The site on this VOC domain-containing protein posed a problem of mixed chemistry: how to cover a heavily charged surface with only a few nonpolar footholds. One helical stretch set V88 among acidic and basic side chains, while a second led into a loop containing proline, phenylalanine and glycine. All structures and binding outcomes here were computed, and none had experimental support.

Target sequence: MGLLHHIEIYVSDLKRSAEFWGWFLSELGYTPYQQWEEGCSWKLGDTYLVFVQAKEKHMDVPYHRCRVGLNHLAFHANSREQVDELTVKVRSKGMNVLYKEKHPFAGGENYYALFFEDPDRIKVELVAP

Starting binder sequence: QRDLSFLSPAEREMLRQIIARRDEGLKKMEQLLAKAEAAGEEFTPGSPAYKEFARIRKKYPYTPEEIAVLEKLREQ

Computed backbone of the complex, before any changes:
């Protein structure tokens, strides 16, 4: 069984990213897993996400989701109701919702999803069954 | 502001109404969340604020015609 075991993401400001991802992942049922001076992680079941502080020498070229590499991360929502709940919370926190004119159908008429950005402008998707 | 010339005048008016209705519903739900947070109340399925959020959400479903207009936007 070749399920995803973990992802490790380098971030520009670990404190800021940990606030964002800690909140978002906890809303999805993740719990804190590892924490050390340069990084932290959250786990749900057997899969975990790790965020690590990028070193200064690697911050001269900022992340951009349209360059070769990671475009976005997508997470399961339990329901369309949960997508709407998180949309409200994301907006109330001043986070940047993407594709506002098409929301919640930016992925198509049978695809109910929220798209928004983390602090490094990584695209984050929450999609209902 | 995007170029909307690919939509008919009727479709553009429908889009305006879709956006206005969505924004009104989102504002009501944001106010419920803010009130619950100010009161130190949880926003969970059993709470009064969450029940009202769910009620507001059910009141404004999208029609098939509205979904079709939103789909035209996605295609652009």
């Amino acid at each position: 069984m070749g399920l995803l075991h973990h992802i490790e993401i380098y971030v520009s400001d670990l404190k800021r990213s940990a606030e964002f991802w800690g909140w978002f992942l906890s809303e999805l049922g993740y719990t804190p897993y590892q924490q050390w001076e340069e990084g932290c992680s959250w786990k749900l079941g057997d899969t975990y996400l790790v965020f690590v502080q990028a070193k200064e020498k690697h911050m001269d070229v900022p992340y951009h989701r349209c360059r070769v590499g990671l475009n976005h991360l997508a997470f399961h929502a339990n329901s369309r109701e949960q997508v709407d709940e998180l949309t409200v919370k994301v907006r109330s926190k001043g986070m940047n919702v993407l594709y506002k004119e098409k929301h919640p159908f930016a992925g198509g008429e049978n695809y109910y999803a929220l798209f928004f950005e983390d602090p490094d402008r990584i695209k984050v998707e929450l999609v209902a069954p | 502001q995007r170029d909307l010339s690919f939509l008919s005048p009727a479709e553009r008016e429908m889009l305006r109404q879709i956006i206005a209705r969505r924004d009104e519903g989102l504002k009501k739900m944001e106010q419920l969340l803010a009130k619950a947070e100010a009161a130190g109340e949880e926003f969970t399925p059993g709470s009064p604020a969450y029940k009202e959020f769910a009620r507001i959400r059910k009141k404004y479903p999208y029609t098939p015609e509205e979904i079709a207009v939103l789909e035209k936007l996605r295609e652009q």

The binder had three helices and 76 residues, so every residue numbered 80 or above belongs to the target. Each variant was compared with its parent, the best design up to that point.

The first variant combined E30K and R74Y. In helix 1, E30 had touched V88 and formed a salt bridge with R91; in helix 3, R74 had rested against K102 and loop residues A106, G107 and G108. The variant was predicted to bind worse. It gave no reliable pose, and although lysine near R91 might have been repelled, the substitutions could not be judged separately.

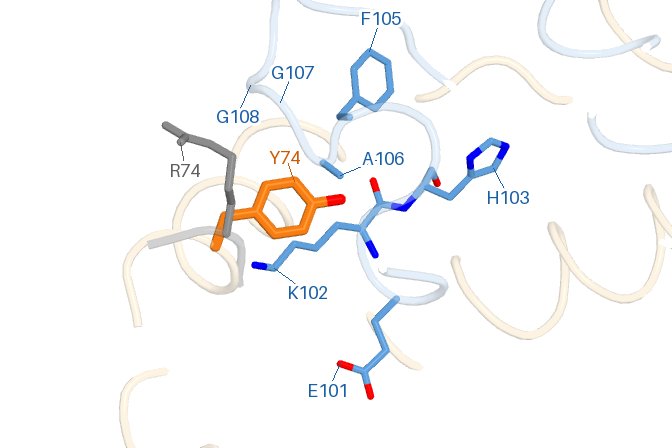
R74Y overlaid on the parent's pose near target K102 and A106 to G108, with the old side chain gray, the new one orange and target residues blue. In every panel, a dashed line is a polar contact in that particular model; some don't hold up in repeat predictions, and the text doesn't count them.

R22S replaced a helix 1 arginine that had hydrogen-bonded to the backbone of K100. The expectation from modelling was weaker binding. The variant's placement was uncertain, but serine was probably too short to reach that backbone.

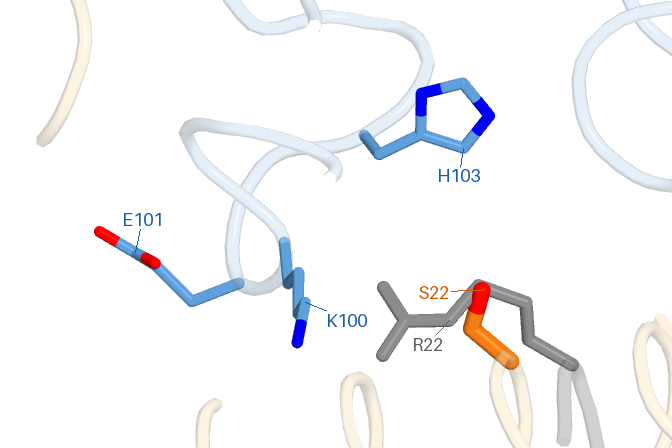
R22S with target K100, E101 and H103.

F53R changed a helix 2 ring that had lain against D84 and E85. With arginine in place, the target was predicted to be engaged less well. No dependable pose emerged. Despite the acidic neighbors, a positive charge apparently could not replace the ring's broad packing surface.

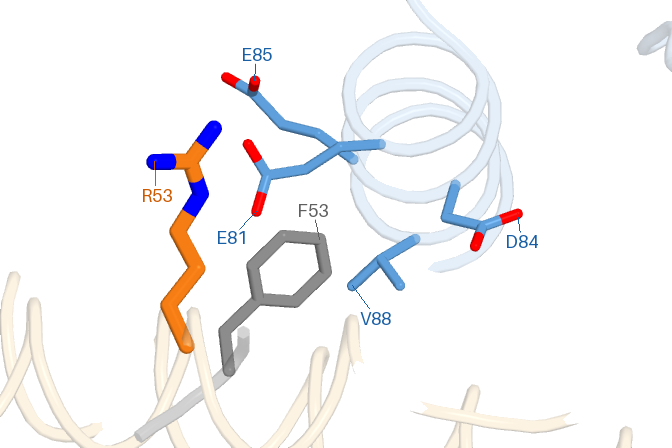
F53R overlaid on the parent's pose beside target E81, D84, E85 and V88.

L26I and L73K came together. L26 in helix 1 had touched R91, and L73 in helix 3 had touched E101 and K102. Relative to the parent, predicted binding deteriorated. The complex was too uncertain to show whether the altered branching or the added charge mattered.

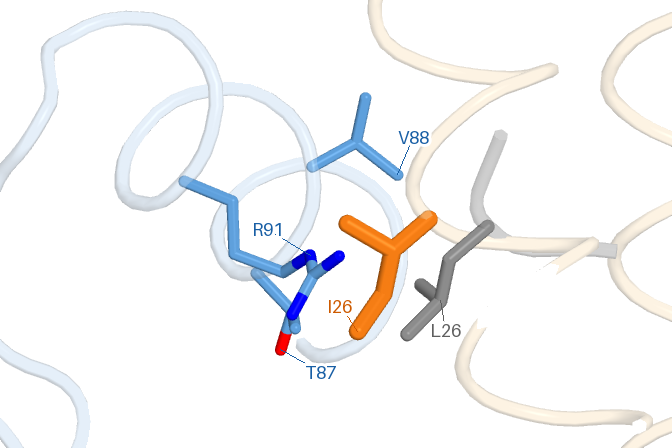
L26I overlaid on the parent's pose near target T87, V88 and R91.

F43T replaced a phenylalanine in a binder loop that had leaned on K89. This variant was modelled as binding less tightly. No trustworthy pose resulted; the ring may have helped support the binder's own fold as well as covering the lysine.

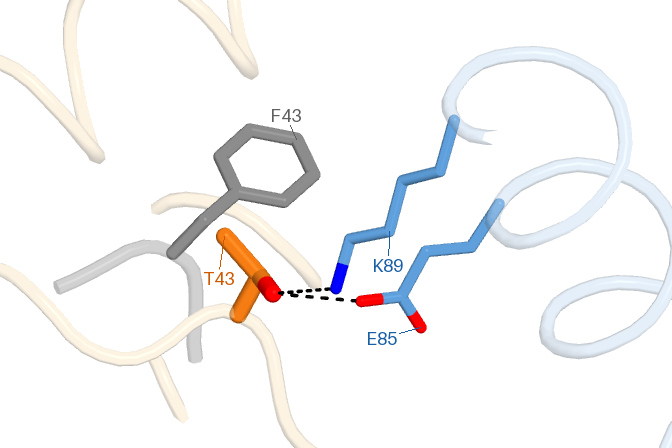
F43T with target E85 and K89.

L26W and E30Y placed aromatics where leucine had touched R91 and glutamate had met both V88 and R91. Built into the parent, the pair loosened predicted binding. The pose was unresolved. Large rings a helical turn apart may have crowded each other, but neither was tested alone.

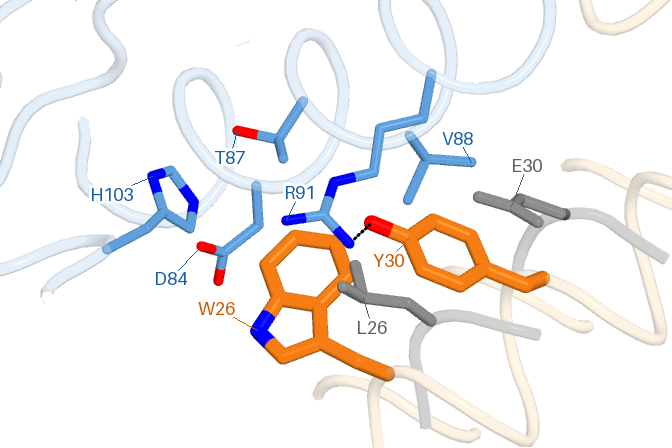
L26W and E30Y with target D84, T87, V88, R91 and H103.

R22K and F53Y altered the arginine bonded to the K100 backbone and the ring against D84 and E85. The prediction for this variant was poorer binding. Both substitutions were chemically conservative, and without a credible pose the loss could not be assigned to either.

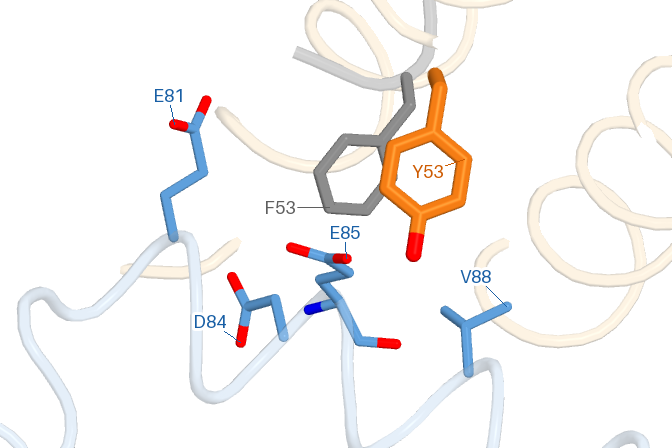
F53Y overlaid on the parent's pose beside target E81, D84, E85 and V88.

R74S shortened the side chain that had spanned K102 and A106 to G108. Binding was expected to stay about the same, and the parent was retained. Serine touched only K102. Elsewhere, E71 lost its hydrogen bond to the E109 backbone and L73 left E101, while L33 gained V88. The arginine's loop contacts therefore seemed dispensable.

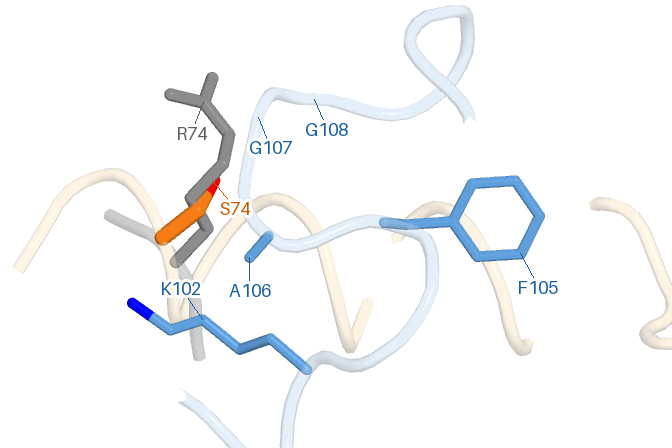
R74S with target K102, F105 and A106 to G108.

F43Y and F53R changed the rings that had covered K89 and the D84 and E85 pair, respectively. With both in place, modelled engagement of the target was worse. No pose could be trusted. Since F53R had already fared poorly alone, this said little about F43Y.

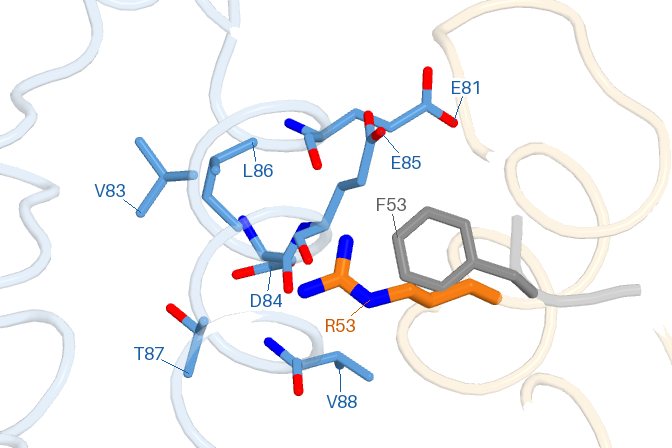
F53R overlaid on the parent's pose along target E81 and V83 to V88.

E30I exchanged the glutamate that touched V88 and paired with R91 for a branched hydrocarbon. Predicted binding improved, and this variant became the parent. I30 settled against S92, L26 gained V88, and R22 added a hydrogen bond to the E101 backbone. Nonpolar packing here seemed worth more than the salt bridge, perhaps because exposed ion pairs compete with water.

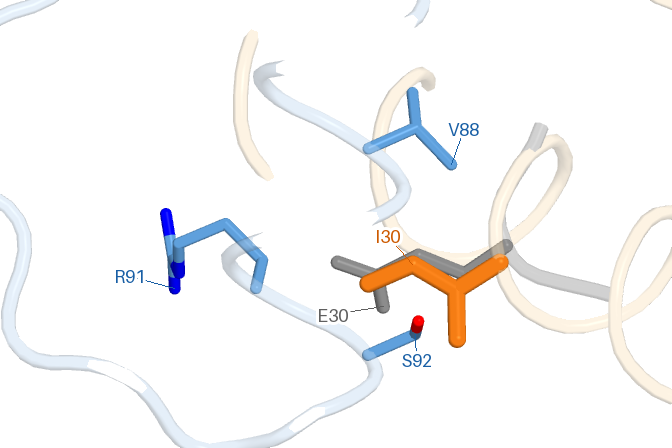
E30I with target V88, R91 and S92.

R57A and L73N were made on the E30I parent. R57 in helix 2 had touched E81 and formed a salt bridge with D84, while L73 had lain against E101 and K102. The variant was computed to bind far less tightly. It had no reliable pose. Removing a charge pair and a nonpolar contact could each have hurt, and their shares were unknown.

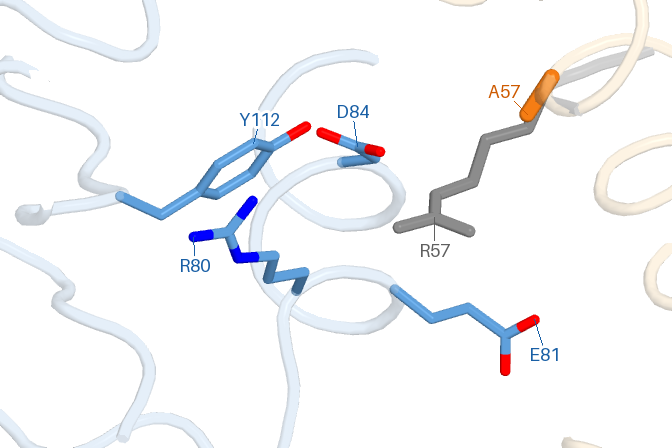
R57A overlaid on the parent's pose near target R80, E81, D84 and Y112.

I30N put an amide in place of the isoleucine against S92. Introduced into the parent, it greatly loosened predicted binding. The pose was uncertain, but asparagine offered neither isoleucine's nonpolar surface nor glutamate's charge, which could explain the drop.

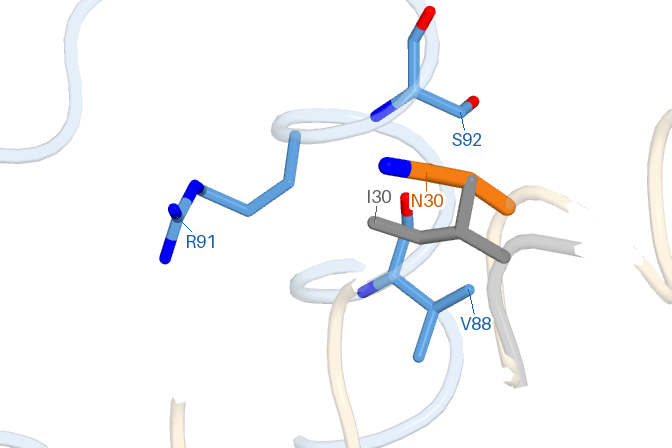
I30N overlaid on the parent's pose near target V88, R91 and S92.

R74Y was then tested alone, replacing the arginine along K102 and A106 to G108. The calculation indicated worse binding. Tyrosine touched only G107 and G108, I67 lost F105 and E109, and R22 lost its bond to E101. E71 also came close to the like-charged E109. Since serine had been tolerated, the rigid ring probably disturbed the seating of helix 3.

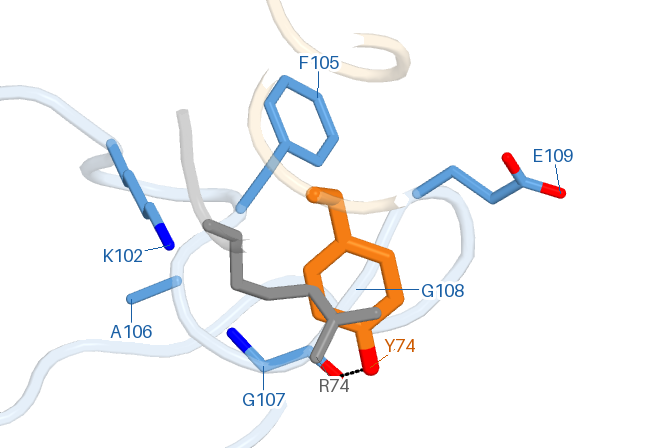
R74Y with target K102 and F105 to E109.

L15P changed a helix 1 leucine that had made no lasting contact with the target. The forecast was weaker binding. No dependable pose was found; proline lacks a backbone NH and may have distorted the helix carrying R22, L26 and I30.

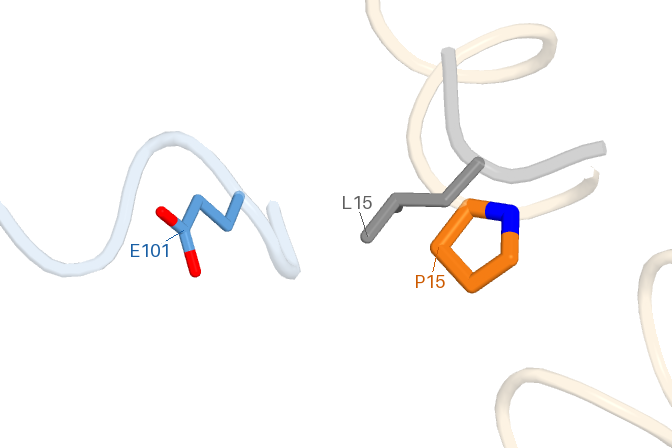
L15P with target E101.

R22N replaced an arginine that in this parent hydrogen-bonded to the backbones of K100, E101 and H103. With asparagine there, the target was predicted to be engaged far less well. The complex was poorly defined. Like serine, asparagine presumably lacked the reach to supply those bonds.

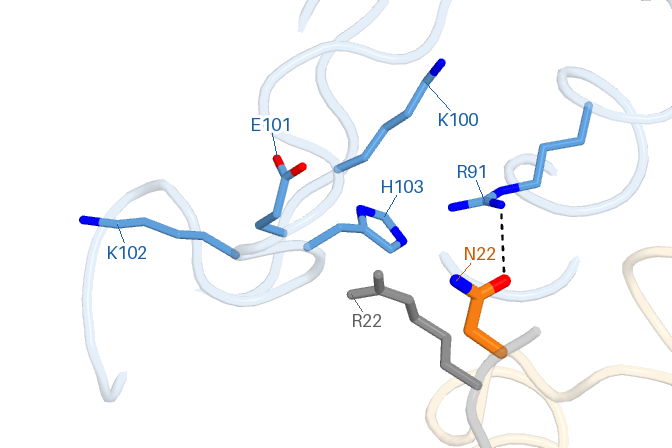
R22N with target R91 and K100 to H103.

L26Y enlarged the leucine that now touched V88 and R91. Relative to the parent, computed binding improved, and the substitution was carried forward with E30I. Y26 lay against T87, V88, R91 and H103 and hydrogen-bonded to D84 and H103. Tyrosine seemed to suit this spot by linking both parts of the site, with a ring for packing and a hydroxyl for polar partners.

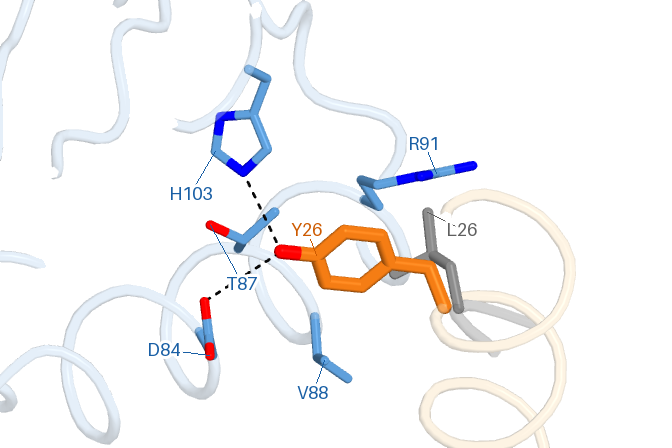
L26Y with target D84, T87, V88, R91 and H103.

I67M and L70I were paired in helix 3. I67 had touched F105 and E109, whereas L70 had only grazed E101, K102 and F105. The variant was predicted to bind more tightly and became the parent. M67 kept the same partners and I70 rested on K102. Meanwhile R2 lost its salt bridge with E101, F43 left K89 and Y62 left P104. These contacts did not explain the gain, and neither substitution could be credited alone.

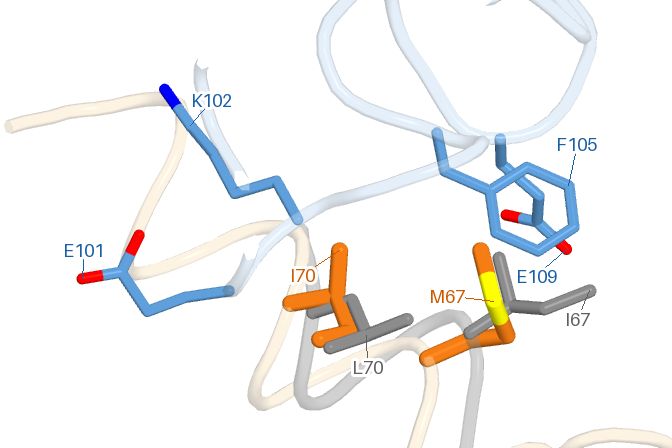
I67M and L70I with target E101, K102, F105 and E109.

R22N was applied to this parent, whose arginine bonded to the K100 and H103 backbones. The substitution sharply loosened modelled binding. N22 scarcely reached K100, and both Y50 and F53 lost E81, although R2 regained its E101 salt bridge and L15 touched E101. The arginine's backbone bonds apparently helped position the whole binder.

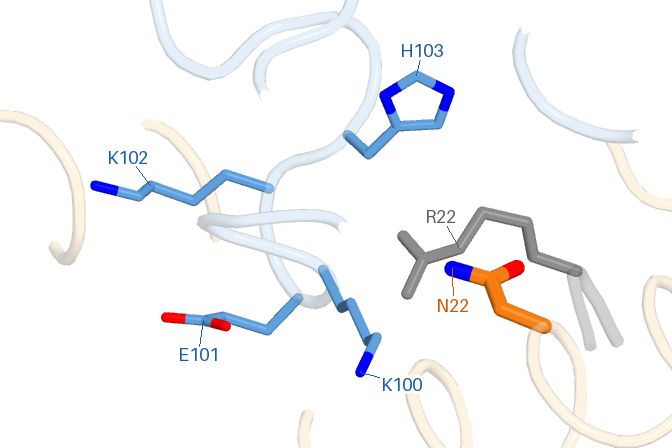
R22N with target K100 to H103.

R74Y was made on the same parent, where R74 still lay along K102 and A106 to G108. The verdict of the modelling was far worse binding. Y74 touched K102 and G108, and L33 lost V88, while R2 paired with E101 and L73 gained a backbone hydrogen bond to K102. These shifts did not account for the size of the loss, though the ring again seemed ill suited to the loop.

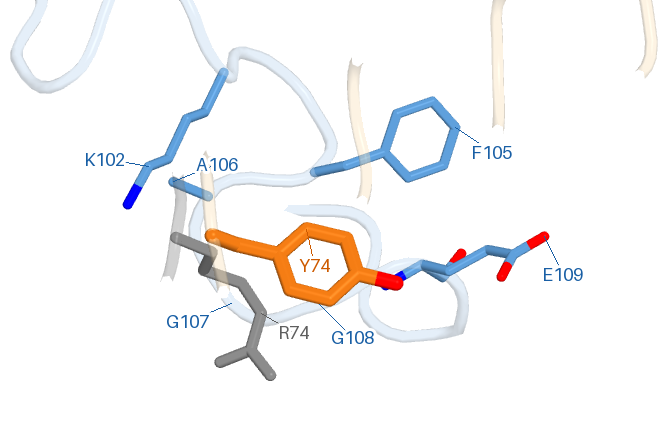
R74Y with target K102 and F105 to E109.

The best design carried L26Y, E30I, I67M and L70I. It was predicted to bind far better than the start, with a confidently modelled interface.

Final binder sequence: QRDLSFLSPAEREMLRQIIARRDEGYKKMIQLLAKAEAAGEEFTPGSPAYKEFARIRKKYPYTPEEMAVIEKLREQ

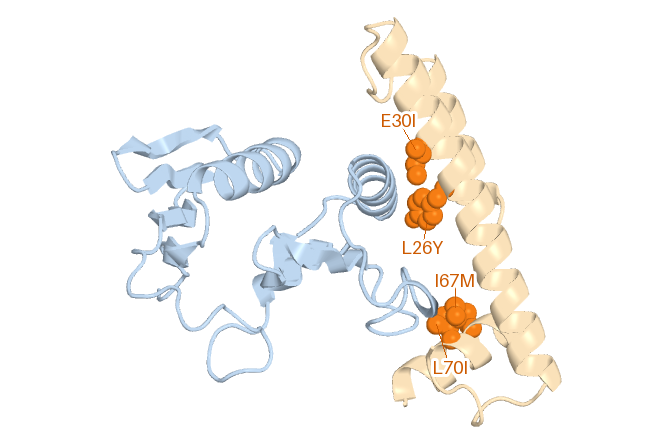
The final complex, with the target pale blue, the binder pale orange and side chains that differ from the start as orange spheres.

For this target, the predictions favored an arginine at binder position 22 to reach the K100 and H103 backbones, a tyrosine at 26 to cover T87, V88 and R91 while bonding to H103, and a nonpolar isoleucine at 30 against R91 and S92. Phenylalanine at 53 was preferred over arginine along E81 to V88. Nearby, Y50 hydrogen-bonded to E81 and E85 and R57 paired with D84, though neither was varied alone. In helix 3, M67 against F105 and E109 and I70 against K102 were favored as a pair, while position 74 accepted arginine or serine. The predictions argued against short polar residues at 22, asparagine at 30, threonine at 43, tyrosine at 74 and proline at 15. Despite the site's many charges, they mostly favored close packing and hydrogen bonds to the target's backbone.